The target is an endonuclease from the unclassified Parcubacteria group, or possibly one domain of it.

Target sequence: MYTVYIIQSVQDNSYYIGQTKNLEKRMAEHNRGLNRSTKSRGPWKLVYQREFSTRKESYKEEQRLKSFKKRSSLERIIHSGVEK

Starting nanobody, numbered sequentially rather than by an antibody scheme: EVQLVESGGGLVQPGGSLRLSCAASGRTSRIYIMAWFRQAPGQEREFVAGIRWRDGSTLYADSVRGRFTNSRDNSKNTLYLQMNSLRAEDTAVYYCAANVFPSTRISPDEYYYLYWGQGTLVTVSS

All structures and outcomes described here are computed, and none has been measured.

The first candidate makes V100S+D109S+Y111E in CDR3 of the starting nanobody, which has no reliably modelled binding mode and so no contacts to assign. The predicted effect is negative. The more polar loop also lacks a dependable placement, and the starting design remains the current lead.

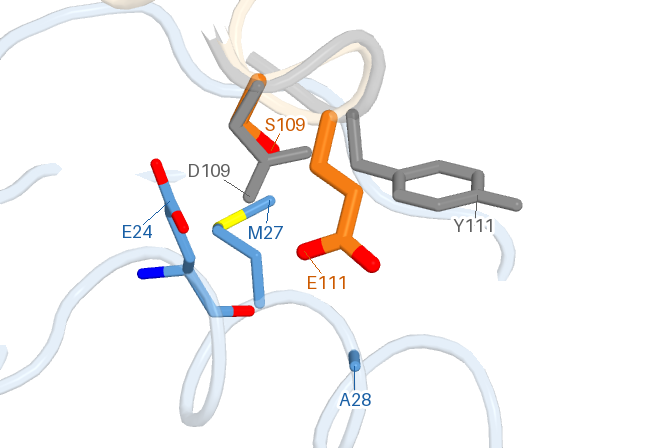
Y111E and D109S near target E24, M27 and A28, with the old binder laid onto the new pose (old side chains gray, new ones orange, target residues blue). In every panel, a dashed line is a polar contact in that particular model; the description keeps to bonds found in a majority of the models.

R30L+V100L+S103P removes a charge from CDR1 and adds bulk and rigidity to CDR3, again at positions with no known contacts. This has a negative predicted effect. No convincing complex emerges to explain why.

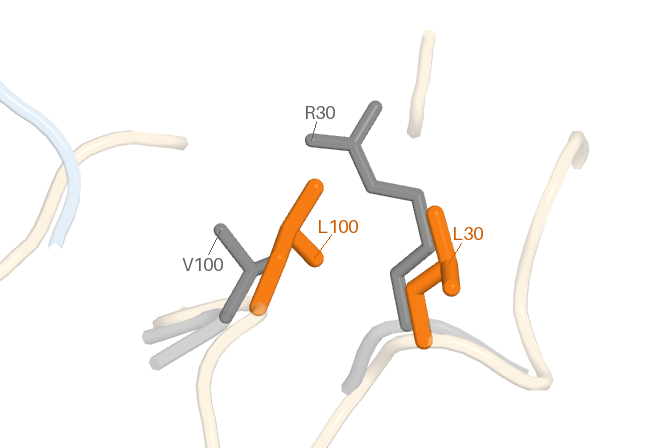
R30L and V100L, with the old binder laid onto the new pose and no target residue close enough to draw.

S103T+Y111D+Y112I replaces a serine and two adjacent tyrosines in CDR3, none with an established partner. The predicted effect is negative, and the nanobody's position remains uncertain.

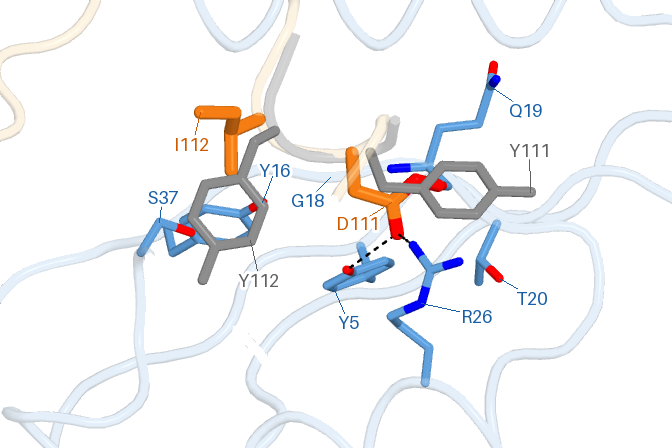
Y111D and Y112I near target Y5, Y16, G18, Q19, T20, R26 and S37, with the old binder laid onto the new pose.

Y112W enlarges one of those unplaced tyrosines. The predicted effect is positive, and this candidate becomes the current lead. The nanobody now settles on the target, with W112 resting against the target's helical residues L23, E24 and M27. The broad indole ring probably suits the leucine and methionine, offering more nonpolar surface than tyrosine does.

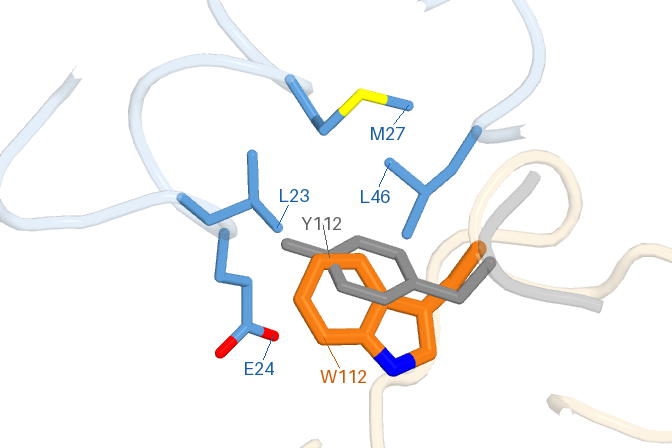
Y112W beside target L23, E24, M27 and L46.

D109V alters a CDR3 aspartate that only grazes target M27 and N31. The predicted effect is strongly negative, and the binding mode becomes uncertain. Such light contacts do not explain the loss, though the aspartate may help shape the loop.

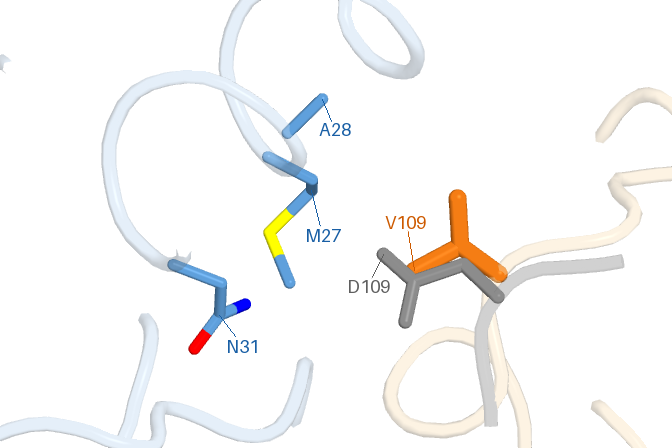
D109V near target M27, A28 and N31.

Next comes R30H+F101D+S103T. Binder R30 brushes target G81 and S103 brushes E51, while F101 lies along the target strand at L46, V47, Y48 and Q49. Here the predicted effect is negative, with no reliable placement. Putting a charge where a ring covered the strand is a plausible cause, but the edits cannot be separated.

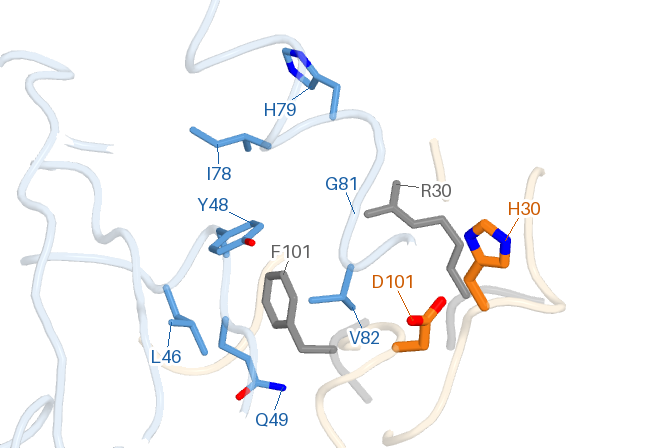
F101D and R30H near target L46, Y48, Q49, I78, H79, G81 and V82, with the variant laid onto the earlier pose.

R105G removes a CDR3 side chain that makes only glancing contact with target E24. Its predicted effect is negative, and the complex is no longer well defined. Lost charge attraction or added loop flexibility could be responsible.

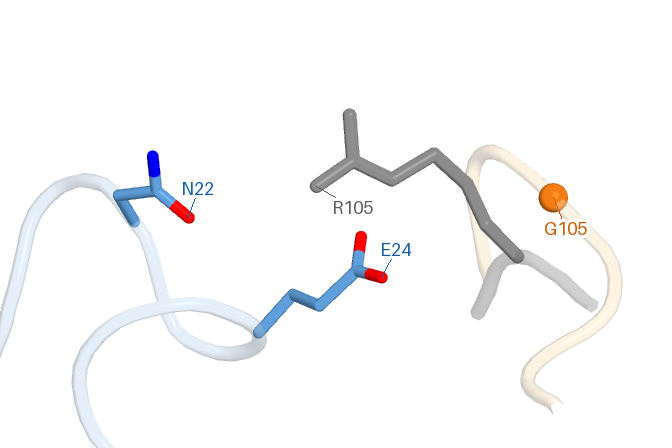
R105G near target N22 and E24.

Y111W+W112S+L114R changes three CDR3 residues. Y111 covers target P43, W44 and K45 and forms a backbone-to-backbone hydrogen bond with L46. W112 sits on target L23, E24 and M27, and L114 lightly touches L46 and V47. A strongly negative effect is predicted, with no dependable pose. Losing the indole at 112 probably contributes, although either accompanying edit could also matter.

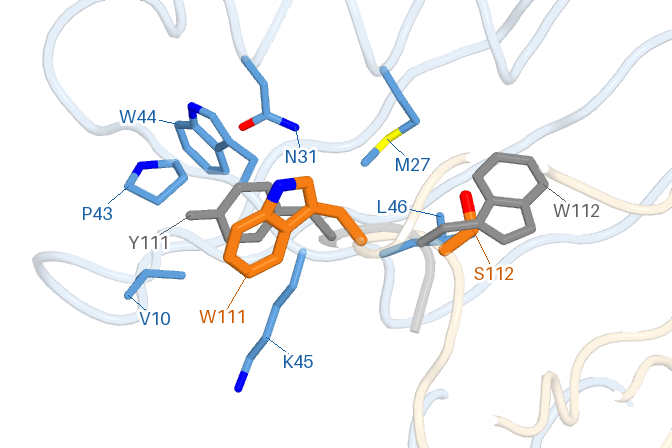
Y111W and W112S near target V10, M27, N31, P43, W44, K45 and L46.

P102S replaces a CDR3 proline whose backbone hydrogen-bonds to target Q49. The predicted effect is about neutral, and the current lead stays. S102 makes no lasting target contact, which suggests that neither the proline ring nor that bond is essential in this design.

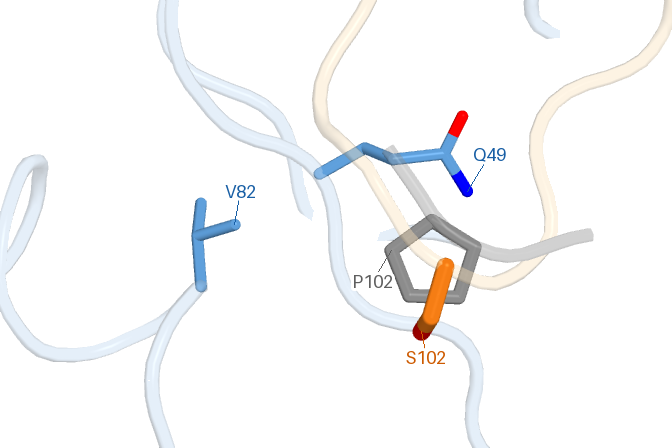
P102S near target Q49 and V82.

F101Y+T104Q+W112I edits the binder's ring on the target's L46–Q49 strand, a threonine grazing target Q49, and the tryptophan on the target helix. The predicted effect is strongly negative, and the nanobody loses its defined position. Isoleucine may be too small to cover the helix, but the added hydroxyl at 101 and the longer side chain at 104 are not tested separately.

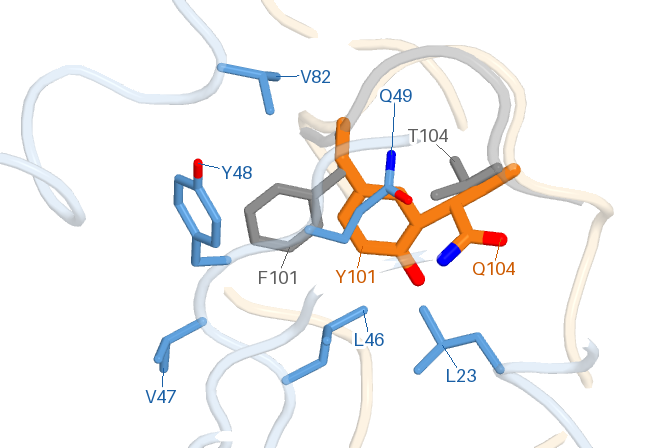
F101Y and T104Q near target L23, L46, V47, Y48, Q49 and V82, with the variant laid onto the earlier pose.

P102V+T104R+R105G rewrites the middle of CDR3, where P102 bonds through its backbone to target Q49, T104 skims Q49 and R105 skims E24. The predicted effect is strongly positive, and all three edits pass into the current lead. V102 keeps the backbone bond to Q49, and the backbone of R104 hydrogen-bonds to target E24. G105 has no steady contact, and binder S107 loses its hydrogen bond to E24. R105G was unfavorable alone, so its setting seems to matter. Perhaps R104 restores the positive charge while glycine lets the loop adjust.

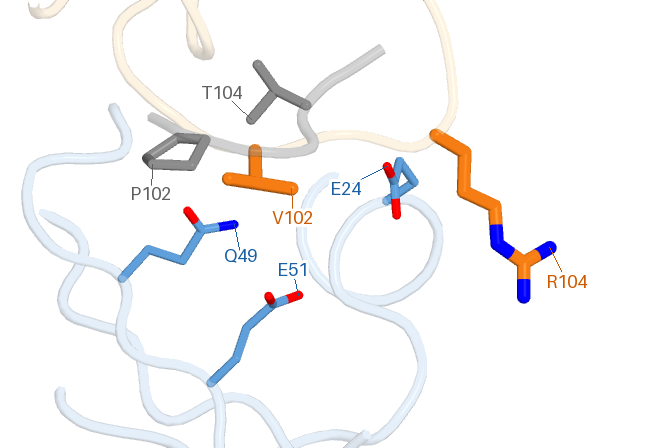
P102V and T104R near target E24, Q49 and E51, with the old binder laid onto the new pose.

N99S+S107R changes two CDR3 residues that have no persistent target contact. With a positive predicted effect, this candidate takes over as the current lead. S99 still has no steady partner, while R107 lies against target E24. A long, positively charged side chain plausibly suits that glutamate, though no salt bridge is evident and N99S may contribute indirectly.

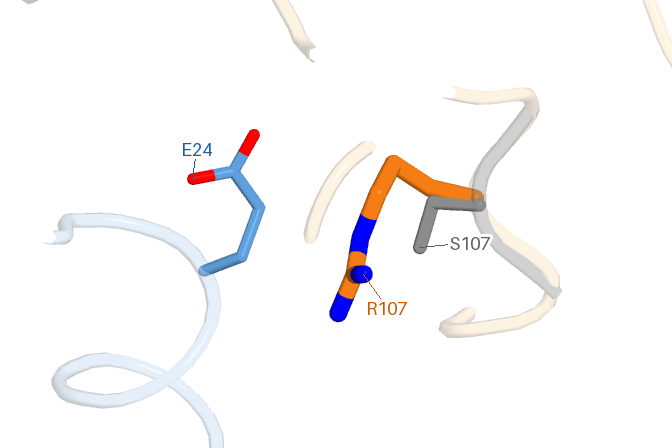
S107R beside target E24.

V100S+W112Y alters a binder valine with no steady contact and the tryptophan that now covers target L23, E24, M27 and L46. The effect is predicted to be strongly negative. S100 hydrogen-bonds to target Q49 through both backbone and side chain, while Y112 packs only against M27 and bonds to the backbone of target A28. The pose shifts: binder F101 leaves target V47, Y48 and Q49 for L23 and E24, and binder Y111 reaches target V10. The new hydrogen bonds apparently cannot make up for the lost packing, consistent with the earlier advantage of tryptophan over tyrosine.

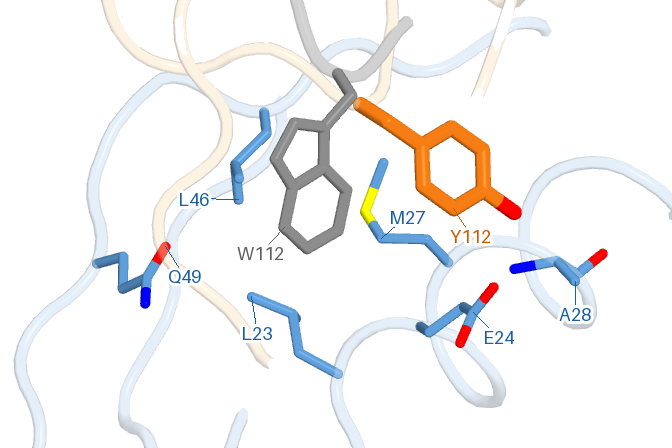
W112Y near target L23, E24, M27, A28, L46 and Q49.

F101R+S103R+R104D places charged residues at the binder's strand-covering phenylalanine and at the serine grazing target E24, and reverses the charge of the arginine whose backbone bonds to E24. Prediction gives a strongly negative effect and no trustworthy pose. Likely causes include the loss of the ring and repulsion between binder D104 and target E24.

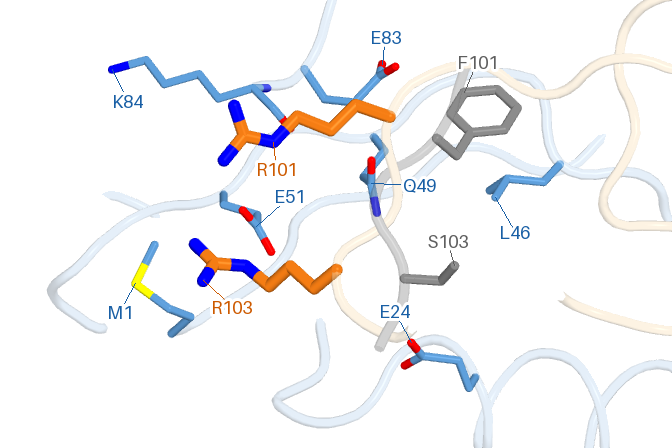
F101R and S103R near target M1, E24, L46, Q49, E51, E83 and K84, with the variant laid onto the earlier pose.

In S103V+R107K+Y111K, the old serine grazes target E24, the arginine rests on it, and the tyrosine spans target P43–K45 while pairing backbones with L46. The predicted effect is strongly negative, leaving the binding mode unresolved. Lysine at 111 may be a poor substitute for a flat ring, particularly beside the target's own K45, but the other edits could share the blame.

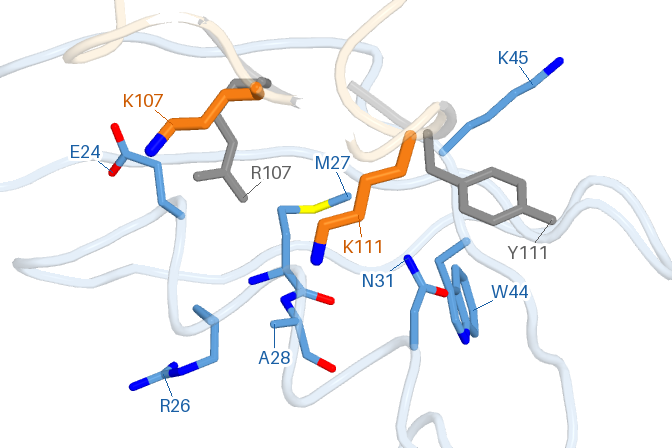
Y111K and R107K near target E24, R26, M27, A28, N31, W44 and K45, with the variant laid onto the earlier pose.

F101G strips away the binder's ring on target L46, V47, Y48 and Q49. On its own, this edit has a strongly negative predicted effect. G101 merely brushes Q49, and although binder V100 moves against that residue, V102 loses its backbone bond to it and W112 loses contact with target L46. The phenylalanine therefore seems both to cover the strand and to hold other binder residues in place.

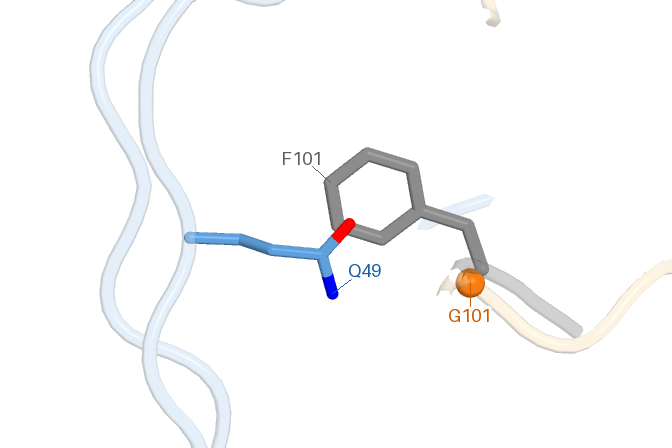
F101G near target Q49, with the old binder laid onto the new pose.

The best design overall carries N99S+P102V+T104R+R105G+S107R+Y112W. It is predicted to be far better than the start, with a moderately confident interface.

Its sequence is: EVQLVESGGGLVQPGGSLRLSCAASGRTSRIYIMAWFRQAPGQEREFVAGIRWRDGSTLYADSVRGRFTNSRDNSKNTLYLQMNSLRAEDTAVYYCAASVFVSRGIRPDEYWYLYWGQGTLVTVSS

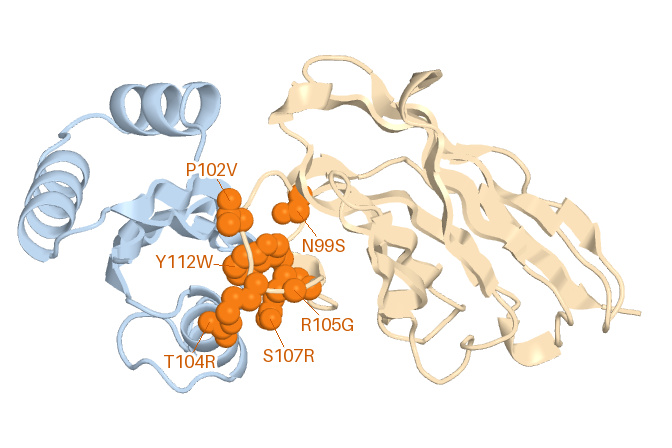
The whole final complex, with the target pale blue, the binder pale orange and the side chains that differ from the start as orange spheres.

For this target, the predictions favor a CDR3 that lays aromatic side chains across a helix and a nearby strand. Single edits give the clearest support to tryptophan at binder position 112, against target L23, E24, M27 and L46, and phenylalanine at 101, along target L46–Q49. Binder Y111 extends the coverage over target P43–K45 and pairs backbones with L46, although it is never varied alone.

Around this core, the favored design has backbone hydrogen bonds from binder V102 to target Q49 and from R104 to target E24, with R107 also lying on that glutamate. Positive charge appears to suit this region, though the gains come from combined edits. In CDR1, R30 bonds to the backbone of target G81 and rests against V82.

The predictions argue against shrinking the rings at 101 or 112, replacing those at 101 or 111 with charged residues, and trading aromatic packing for extra hydrogen bonds. They also favor keeping binder D109, despite its faint contact, and using glycine at 105 only together with the neighboring edits.